# Designing an antibody interface against a DUF2635 domain

The target is a DUF2635 domain-containing protein from Methylococcaceae.

Target sequence: MDKLFLKPAINPATNAPYLIRMPENSHQHLPADGTVVPNNRYWREHLKDGSVEVVEPAKAPAKPKAEPVKQEQ

Starting antibody Fv, each chain numbered sequentially: VH: QVQLVQSGAEVKKPGSSVKVSCKASGGTLYTRPIGWVRQAPGQGLEWVGSVFPVLRETNYARKFQGRVTITADKSSNIAYMELTSLRFEDTAVYYCAREVYVPSEDPRGRPRRWLLVWGQGTTVTVSS VL: QSALTQPPSASGSPGQSVTISCTGTYNDFDKYSGLSWYQQHAGKVPKLMIFEVNKRNSGVPDRFSGSKSGNTASLTVSGLQAEDEADYYCSSYDSSLDQWVFGGGTKLTVL

The predicted pose of the binder on its target:
Amino acid sequence: MDKLFLKPAINPATNAPYLIRMPENSHQHLPADGTVVPNNRYWREHLKDGSVEVVEPAKAPAKPKAEPVKQEQ
Amino acid sequence: QVQLVQSGAEVKKPGSSVKVSCKASGGTLYTRPIGWVRQAPGQGLEWVGSVFPVLRETNYARKFQGRVTITADKSSNIAYMELTSLRFEDTAVYYCAREVYVPSEDPRGRPRRWLLVWGQGTTVTVSS
Amino acid sequence: QSALTQPPSASGSPGQSVTISCTGTYNDFDKYSGLSWYQQHAGKVPKLMIFEVNKRNSGVPDRFSGSKSGNTASLTVSGLQAEDEADYYCSSYDSSLDQWVFGGGTKLTVL
Repeated sequence: MDKLFLKPAINPATNAPYLIRMPENSHQHLPADGTVVPNNRYWREHLKDGSVEVVEPAKAPAKPKAEPVKQEQ
Repeated sequence: QVQLVQSGAEVKKPGSSVKVSCKASGGTLYTRPIGWVRQAPGQGLEWVGSVFPVLRETNYARKFQGRVTITADKSSNIAYMELTSLRFEDTAVYYCAREVYVPSEDPRGRPRRWLLVWGQGTTVTVSS
Repeated sequence: QSALTQPPSASGSPGQSVTISCTGTYNDFDKYSGLSWYQQHAGKVPKLMIFEVNKRNSGVPDRFSGSKSGNTASLTVSGLQAEDEADYYCSSYDSSLDQWVFGGGTKLTVL
């Protein structure tokens, strides 16, 4: 099953994130900065109603070049 | 603030196809639905269909089922509407519009939706 | 066969109020809770005026107001001005059919 990285949308009436329970994590709410969730009916309905958004992967710089092992010896 | 810019006017013969583009700027179209609405000369607004790109879900008005294909390309930020087997009555201005969804503040309410931002329209003329 | 019925025309003189109706075929009370109104001047793109029955879009003058009673939504334009002459469409999303529905439109003439 596909995965989605979702965060709660900002409610325009309150300027606060929607509070959205996570059935996967013992009634925790979706974190404001988002987390990975399954692409299932529960989360697809939240996308359809606008209460969550897909977090686009930041255009991270090309992976950090592993810096050579430091020479503290 | 999303803005939608559509491709230019097209003149097509009956039986051919047309593909209209809708480029978004100032925001991504990938995470929200894009709807297509047309207006024949002197007529009202008529919904053709929508795509929700992140879900890869499409919805077409029954009148157009089998003749319309609506797609979106995440990397270019362009949505497309293709209409095949064109007839004279397909002559219309075709608009793309960005849908907005918000959940109900009432736990048992339905989500609220409207068409917030509209493209400038693309005139498609079907003539021999 | 629109599920939303509007009168084809409406008119008023400058300074008067005009109300445009939008009546649904009602089998689901929540169906029209997200009803919206669009204004279209001749040759222009439609513009969202009212959303969620009675909320004005940014930049819309407060002389435009929306309401709903039972199966009928209304757009009221008070203090009518010449620039209000346009076509007005109501629209709603039918969640059970997963489809957008538009009313047939009302041509508002300012006398």

All structures here are computer models, and every binding effect is a prediction scored from those models, not a measurement.

## The CDR-H1 and CDR-H2 loops

Q: What happens if heavy-chain Val54Glu, in CDR-H2, is combined with heavy-chain Glu105Thr, in CDR-H3?

A: This variant ranks worse than the starting design, which stays the incumbent. Heavy-chain Val54 rests against the target's own Val54, a contact between two nonpolar side chains, while heavy-chain Glu105 only grazes target Ala13. The model can't place the variant reliably, so its new contacts are unknown. A charged glutamate is probably a poor partner for the target's valine, but the two swaps came together and neither can be blamed alone.

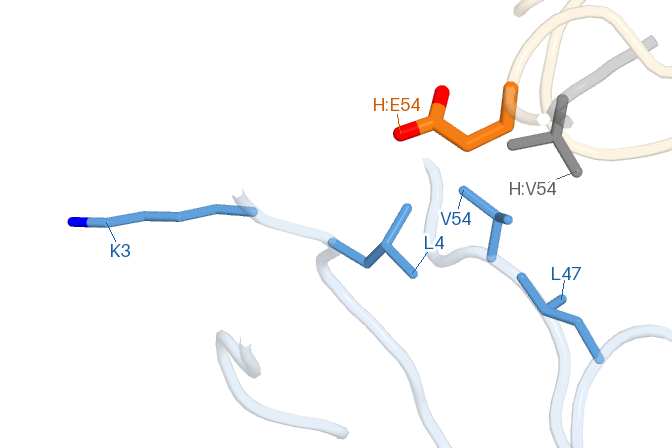
Heavy-chain Val54Glu near target Leu4, Leu47 and Val54, with the old side chain in gray, the new one in orange and target residues in blue. Dashes in these pictures mark polar contacts in a single prediction; some don't hold up in repeat predictions, and the text doesn't count them.

Q: What do three swaps across the same two loops do: heavy-chain Thr28Leu in CDR-H1, with Phe52Ser and Leu55Ile in CDR-H2?

A: Computed binding goes down, and the incumbent is kept. Before the change, Thr28 sits against target Glu56, Phe52 lightly touches target Leu47, and Leu55 covers target Arg44, Leu47 and Lys48. The variant has no pose firm enough to show what replaces these contacts. One plausible factor is Phe52Ser, which trades a large aromatic ring for a small polar group beside a leucine, though the trio can't be separated.

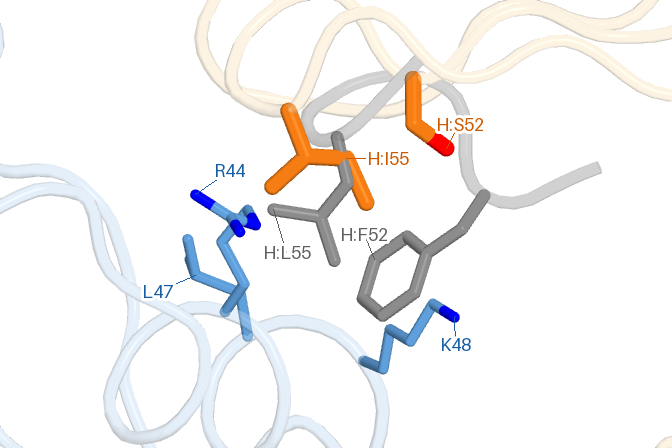
Heavy-chain Phe52Ser and Leu55Ile beside target Arg44, Leu47 and Lys48.

Q: How does heavy-chain Arg32Lys, in CDR-H1, fare alongside light-chain Gln99Glu, in CDR-L3?

A: It outperforms the incumbent in silico and replaces it, so both swaps carry forward. The contacts say little about why. Residue 32 stays positively charged and makes only a glancing contact with target Glu53 before and after, and light-chain residue 99 has no steady target contact in either form. The pose does shift, and heavy-chain Pro103 now also rests on target Gly50. Which swap matters remains open.

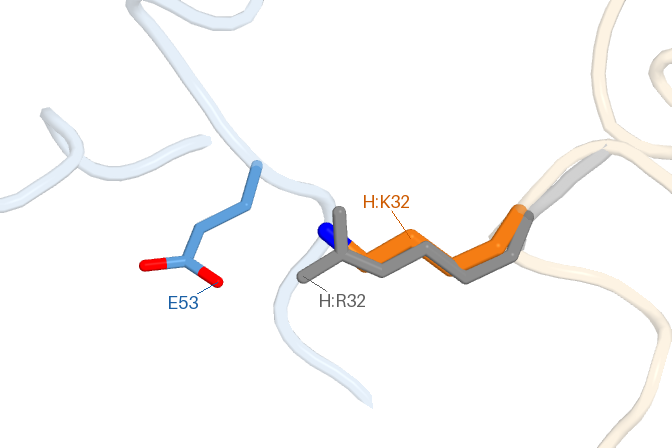
Heavy-chain Arg32Lys near target Glu53, with the old binder laid onto the new pose.

Q: What if CDR-H2 takes two heavy-chain swaps at once, Phe52Glu and Glu57Asp?

A: The modelled interface deteriorates sharply, and the incumbent remains. In it, Phe52 lies against target Leu47 and Lys48, while Glu57 forms salt bridges with target Arg44 and Lys48. The variant's pose is too uncertain to read. Asp57 keeps the negative charge on a shorter side chain, and Glu52 replaces an aromatic ring with a charge next to Leu47; either could plausibly hurt, and the pair doesn't say which does.

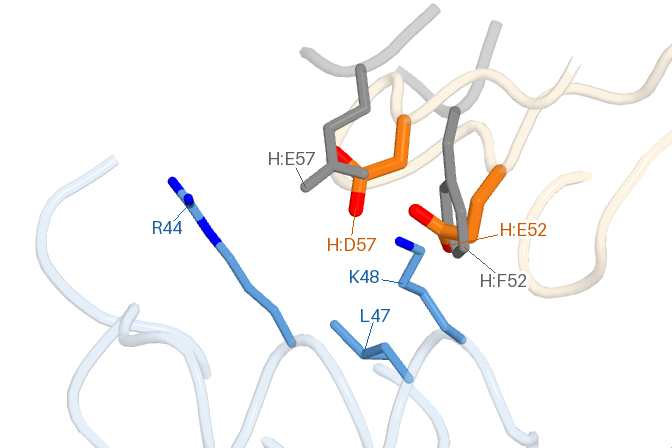
Heavy-chain Phe52Glu and Glu57Asp facing target Arg44, Leu47 and Lys48.

## Where CDR-H3 and Leu55 meet the helix

Q: What does heavy-chain Tyr101His, a single swap in CDR-H3, do?

A: This variant ranks far better and becomes the new incumbent. Tyr101 lies against target Lys48. His101 instead uses its side chain to hydrogen-bond to the backbone of that same lysine, and the whole pose shifts. Because nothing else changes, the predicted gain belongs to this swap. The new polar contact is a likely contributor, although the shift in pose may matter too.

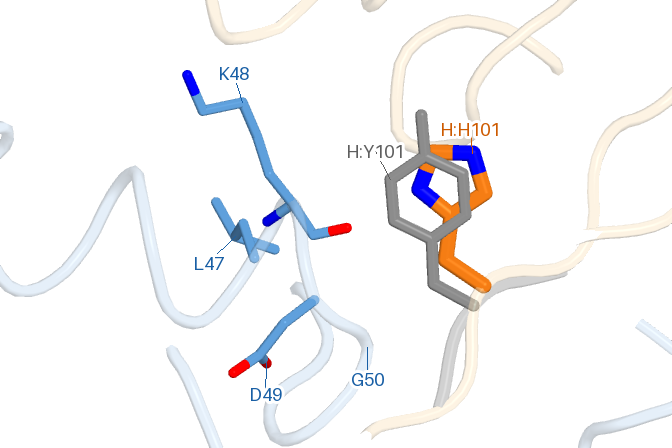
Heavy-chain Tyr101His at target Lys48, with Leu47, Asp49 and Gly50 nearby.

Q: Can heavy-chain Leu55, in CDR-H2, become asparagine (Leu55Asn)?

A: The swap is predicted to diminish binding by a wide margin, so Leu55 stays. In the incumbent, its side chain covers target Arg44, Leu47 and Lys48, and its backbone hydrogen-bonds to Arg44. No trustworthy pose emerges for the variant. Asparagine is polar where leucine is greasy, so a loss of nonpolar contact with Leu47 is a reasonable inference, and here only one residue has changed.

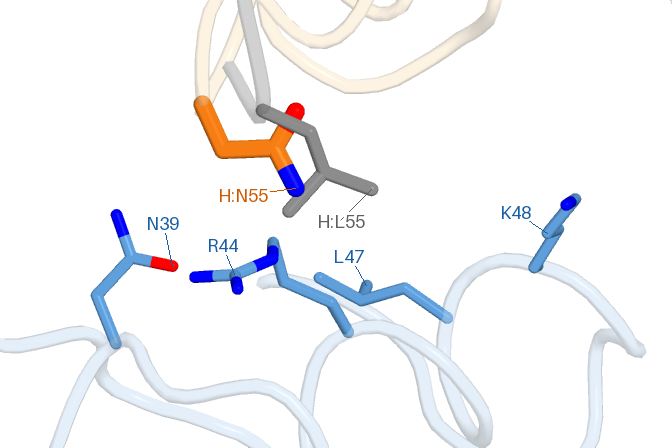
Heavy-chain Leu55Asn beside target Asn39, Arg44, Leu47 and Lys48.

Q: And a charged residue at the same place, heavy-chain Leu55Asp, together with His101Asn in CDR-H3?

A: Computed binding falls steeply, and neither swap is kept. The incumbent's Leu55 contacts and the His101 hydrogen bond to the Lys48 backbone can't be traced in the variant, whose placement is unclear. Aspartate might be expected to suit nearby Arg44 and Lys48, but it can't supply leucine's nonpolar surface. How much of the drop comes from Asn101 is unknown.

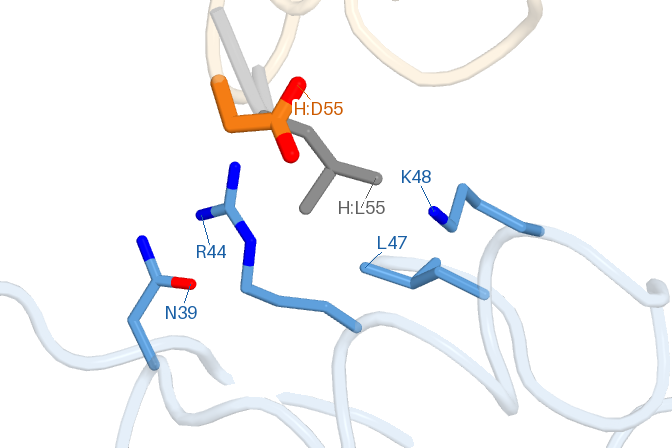
Heavy-chain Leu55Asp near target Asn39, Arg44, Leu47 and Lys48, with the variant laid onto the earlier design's pose.

## From CDR-H1 across to the long CDR-H3

Q: What follows from three heavy-chain swaps to larger or greasier residues: Lys32Leu in CDR-H1, with Val100Trp and Leu116Tyr in CDR-H3?

A: The variant ranks far worse, and the incumbent holds. Lys32 now forms a salt bridge with target Glu53 in the incumbent; Leu32 has no charge and makes no steady contact. Yet the shifted pose gains plenty elsewhere. Trp100 meets target Ala66, heavy-chain Arg113 hydrogen-bonds to the Lys48 backbone, and heavy-chain Trp114 and light-chain Phe51 both reach target Pro68. Tyr116, like Leu116, touches nothing steadily. Losing the Glu53 salt bridge may be part of the cost, and the added contacts evidently don't make up the difference.

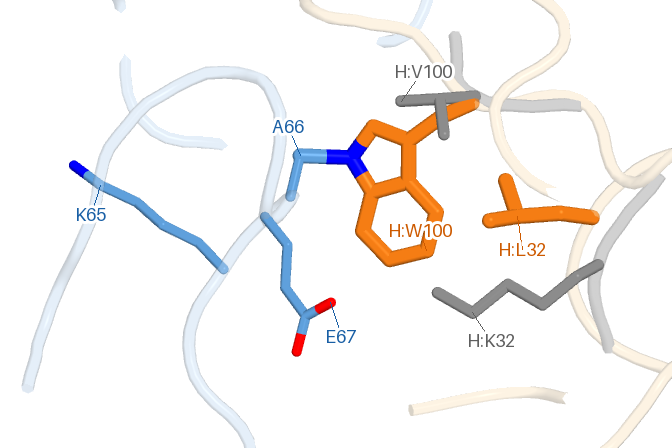
Heavy-chain Lys32Leu and Val100Trp, with target Lys65, Ala66 and Glu67 drawn and the old binder laid onto the new pose.

Q: Does heavy-chain Val102Tyr, alone in CDR-H3, help?

A: It underperforms the incumbent in silico by a large margin and is dropped. Val102 brushes target Tyr18 and Asp49. Tyr102 lies against target Pro12 instead, the pose moves, and heavy-chain Phe52 loses its contact with target Lys48. The bulkier aromatic side chain probably disturbs the existing fit more than its new proline contact repays.

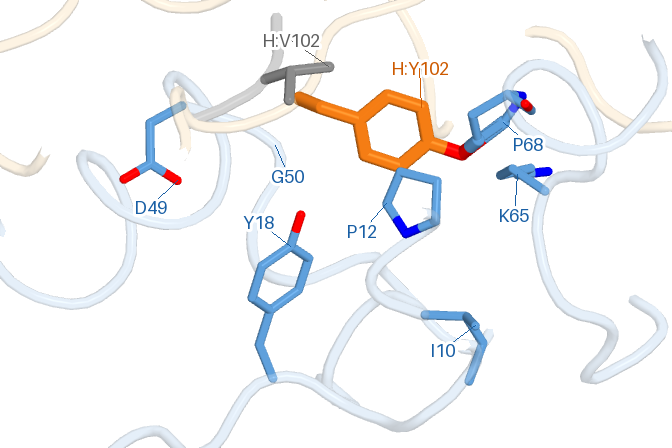
Heavy-chain Val102Tyr among target Pro12, Tyr18, Asp49 and Gly50.

Q: What if heavy-chain Phe52Val, in CDR-H2, joins Pro103Ile and Leu116Glu in CDR-H3?

A: The modelled interface becomes much poorer, and all three swaps are set aside. In the incumbent, Phe52 covers target Leu47 and Lys48, and Pro103 nestles among target Tyr18, Asp49, Gly50 and Ser51. Leu116 has no steady target contact. The variant can't be placed with confidence. Valine is still nonpolar but smaller than phenylalanine, so lost surface is one possibility among several.

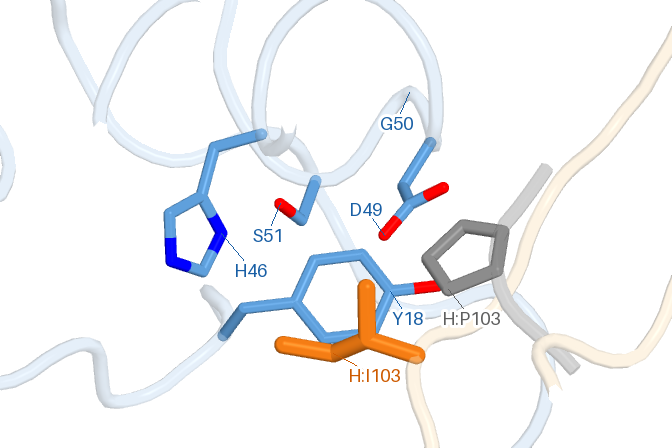
Heavy-chain Pro103Ile near target Tyr18, Asp49, Gly50 and Ser51.

## CDR-H2 and the light-chain side

Q: How does heavy-chain Leu55Pro behave with two light-chain swaps, Phe51Tyr in the framework and Glu52Ile in CDR-L2?

A: Predicted binding weakens, and the incumbent stays. Pro55 still touches target Arg44 but loses Leu47, Lys48 and the backbone hydrogen bond to Arg44. The pose shifts, and heavy-chain Val102 picks up target Pro12. Neither light-chain position has a steady target contact before or after. The reduced contact at residue 55 fits the decline, without proving that it is the cause.

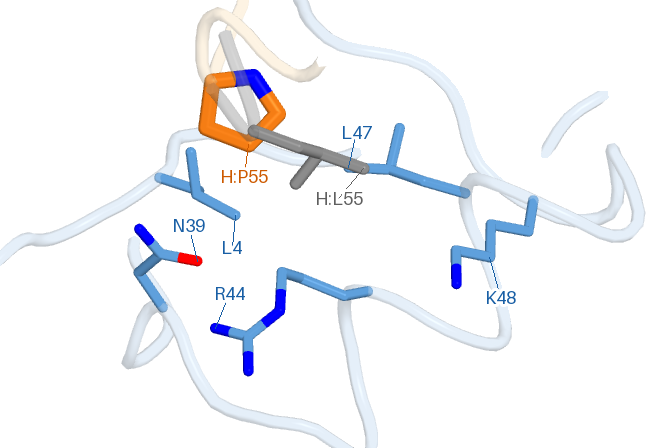
Heavy-chain Leu55Pro beside target Arg44, Leu47 and Lys48.

Q: Would a larger aromatic ring serve in CDR-H2, with heavy-chain Phe52Trp alongside heavy-chain Trp114Asp, in CDR-H3, and light-chain Ser58Tyr, in CDR-L2?

A: It ranks far below the incumbent, which is retained. Trp52 keeps the contacts with target Leu47 and Lys48, so the trouble appears elsewhere. After the pose shifts, Lys32 loses its salt bridge with target Glu53, Leu55 its backbone hydrogen bond to Arg44, and Pro103 its contact with Ser51. Residues 114 and 58 have no steady target contact in either form. Which swap triggers the shift is unclear.

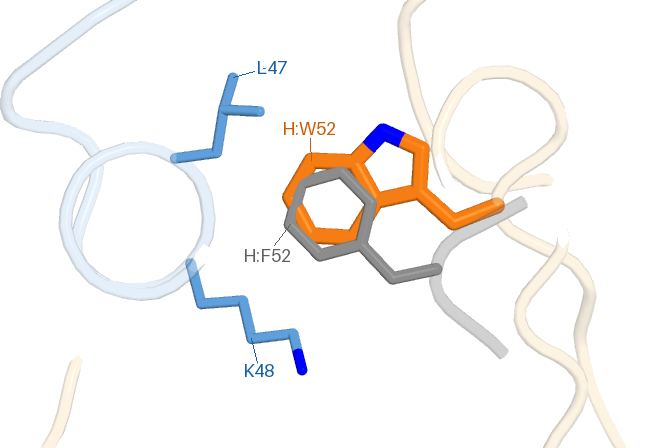
Heavy-chain Phe52Trp against target Leu47 and Lys48.

Q: What about heavy-chain Pro103Leu, in CDR-H3, with light-chain Phe51Trp, in the framework?

A: Computed binding drops heavily, and Pro103 is kept. It touches target Tyr18, Asp49, Gly50 and Ser51, whereas light-chain Phe51 has no steady contact. The variant yields no dependable pose. Leucine is nonpolar too, so greasiness alone doesn't seem to be enough here; the contacts offer no firmer explanation.

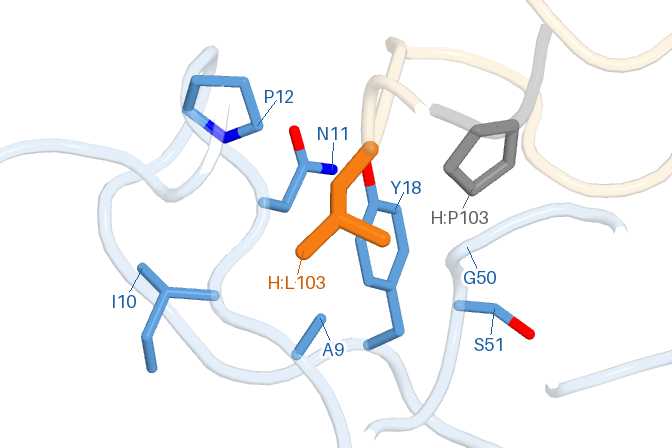
Heavy-chain Pro103Leu near target Pro12, Tyr18, Gly50 and Ser51, with the variant laid onto the earlier design's pose.

Q: And if the charges in CDR-H2 change, through heavy-chain Phe52Arg and Glu57Ala, with Trp114Ser in CDR-H3?

A: The variant fares far worse, leaving the incumbent in place. There, Glu57 forms salt bridges with target Arg44 and Lys48, and Phe52 covers Leu47 and Lys48; Trp114 makes no steady contact. The new arrangement can't be modelled confidently. Alanine removes a negative charge facing two positive residues, while arginine adds a positive one near them, so poorer charge matching is a sensible inference for the set.

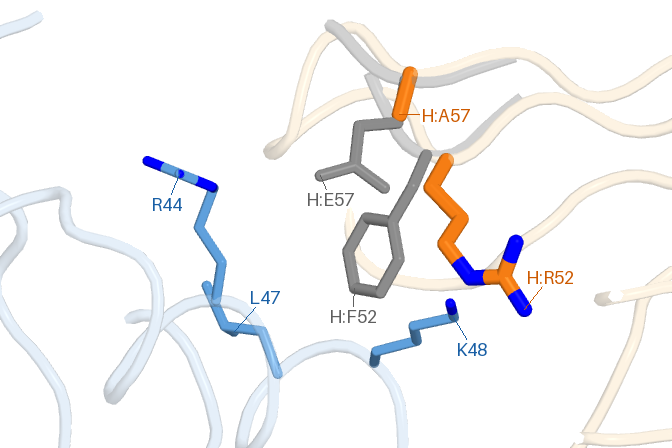
Heavy-chain Phe52Arg and Glu57Ala facing target Arg44, Leu47 and Lys48.

## The far arm of CDR-H3

Q: What do three heavy-chain swaps further along CDR-H3 do: Pro111Thr, Arg113Lys and Leu115Phe?

A: Together they are predicted to boost binding, and the variant becomes the new incumbent. Thr111 keeps the contact with target Asp49 that Pro111 made. Arg113 only skims target Lys48, and Lys113 loses even that. Residue 115 has no steady target contact before or after. The pose shifts, but these contacts don't explain the gain or show which swap brings it.

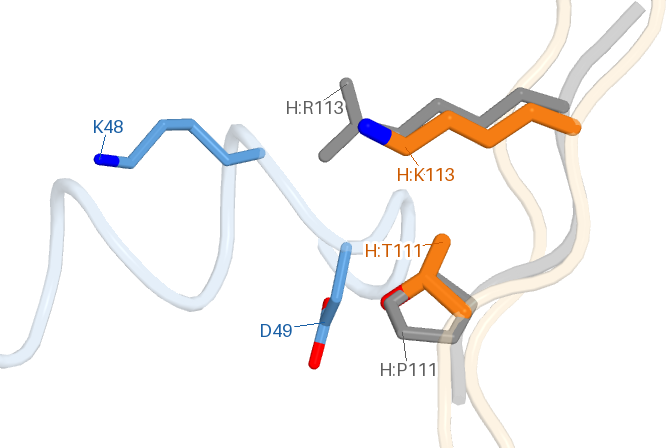
Heavy-chain Pro111Thr and Arg113Lys near target Lys48 and Asp49.

Q: What happens when heavy-chain Glu57Asp, in CDR-H2, meets Val102Ala and Pro103Glu in CDR-H3?

A: The modelled interface is badly weakened, and the incumbent stands. Its Glu57 pairs with target Arg44 and Lys48, Val102 brushes Tyr18 and Asp49, and Pro103 contacts Tyr18, Asp49, Gly50 and Ser51. The variant's pose is unresolved. Glu103 would put a negative charge near negatively charged Asp49, a plausible penalty, but the other two swaps may share in it.

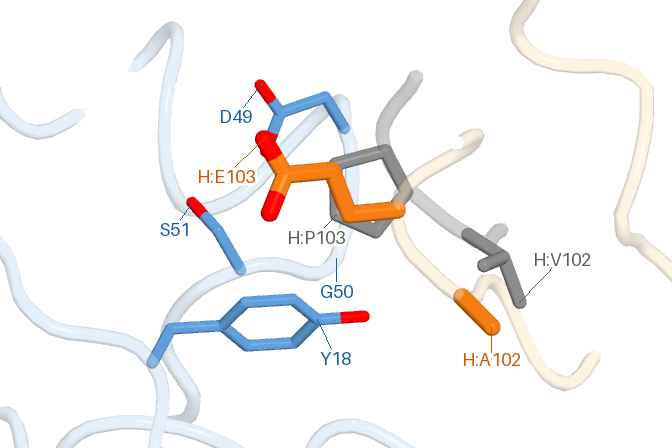
Heavy-chain Val102Ala and Pro103Glu near target Tyr18, Asp49, Gly50 and Ser51.

The overall best is therefore the variant carrying Pro111Thr, Arg113Lys and Leu115Phe on top of heavy-chain Arg32Lys and Tyr101His and light-chain Gln99Glu. It ranks far better than the starting design, and its modelled interface is confident.

Final design: VH: QVQLVQSGAEVKKPGSSVKVSCKASGGTLYTKPIGWVRQAPGQGLEWVGSVFPVLRETNYARKFQGRVTITADKSSNIAYMELTSLRFEDTAVYYCAREVHVPSEDPRGRTRKWFLVWGQGTTVTVSS VL: QSALTQPPSASGSPGQSVTISCTGTYNDFDKYSGLSWYQQHAGKVPKLMIFEVNKRNSGVPDRFSGSKSGNTASLTVSGLQAEDEADYYCSSYDSSLDEWVFGGGTKLTVL

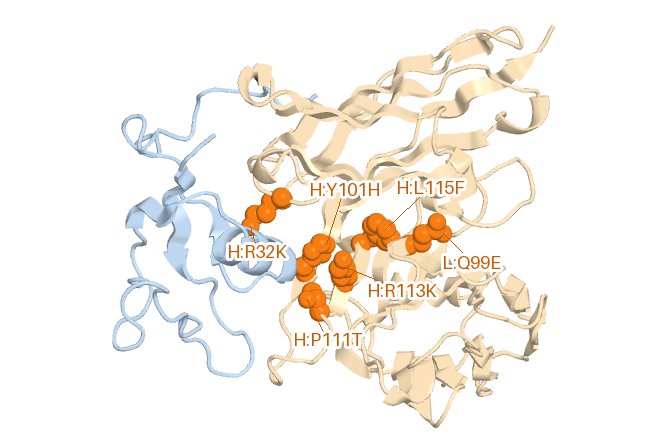
The whole final complex, with the target in pale blue, the binder in pale orange and the side chains that differ from the start as orange spheres.

## What this target wants from a binder

The predictions favor a heavy-chain interface centered on the target's Arg44 to Ser51 stretch. Leucine at heavy-chain position 55 has the clearest support in CDR-H2: asparagine alone costs a great deal, and the variants with isoleucine, aspartate or proline also fall, though each has company. Glutamate at 57 suits positive Arg44 and Lys48; variants with aspartate or alanine there do poorly, again never alone.

At 52, phenylalanine is favored over every replacement tried, but always in combinations, and tryptophan shows that keeping the local contacts isn't sufficient. Heavy-chain Val54 offers a nonpolar partner for the target's Val54, and Lys32 a positive one for Glu53.

In CDR-H3, histidine at 101 has the strongest isolated gain. Proline at 103 is the safer choice, since combinations with isoleucine, leucine or glutamate all decline. Val102 is best not enlarged to tyrosine. Threonine at 111 is acceptable within its winning trio.

The predictions advise against polar or charged residues at 55, loss of the negative charge at 57, and chasing extra contacts at the expense of the established pose. The light chain makes no steady contact in the final model, and its swaps were never tested alone, so its role remains open.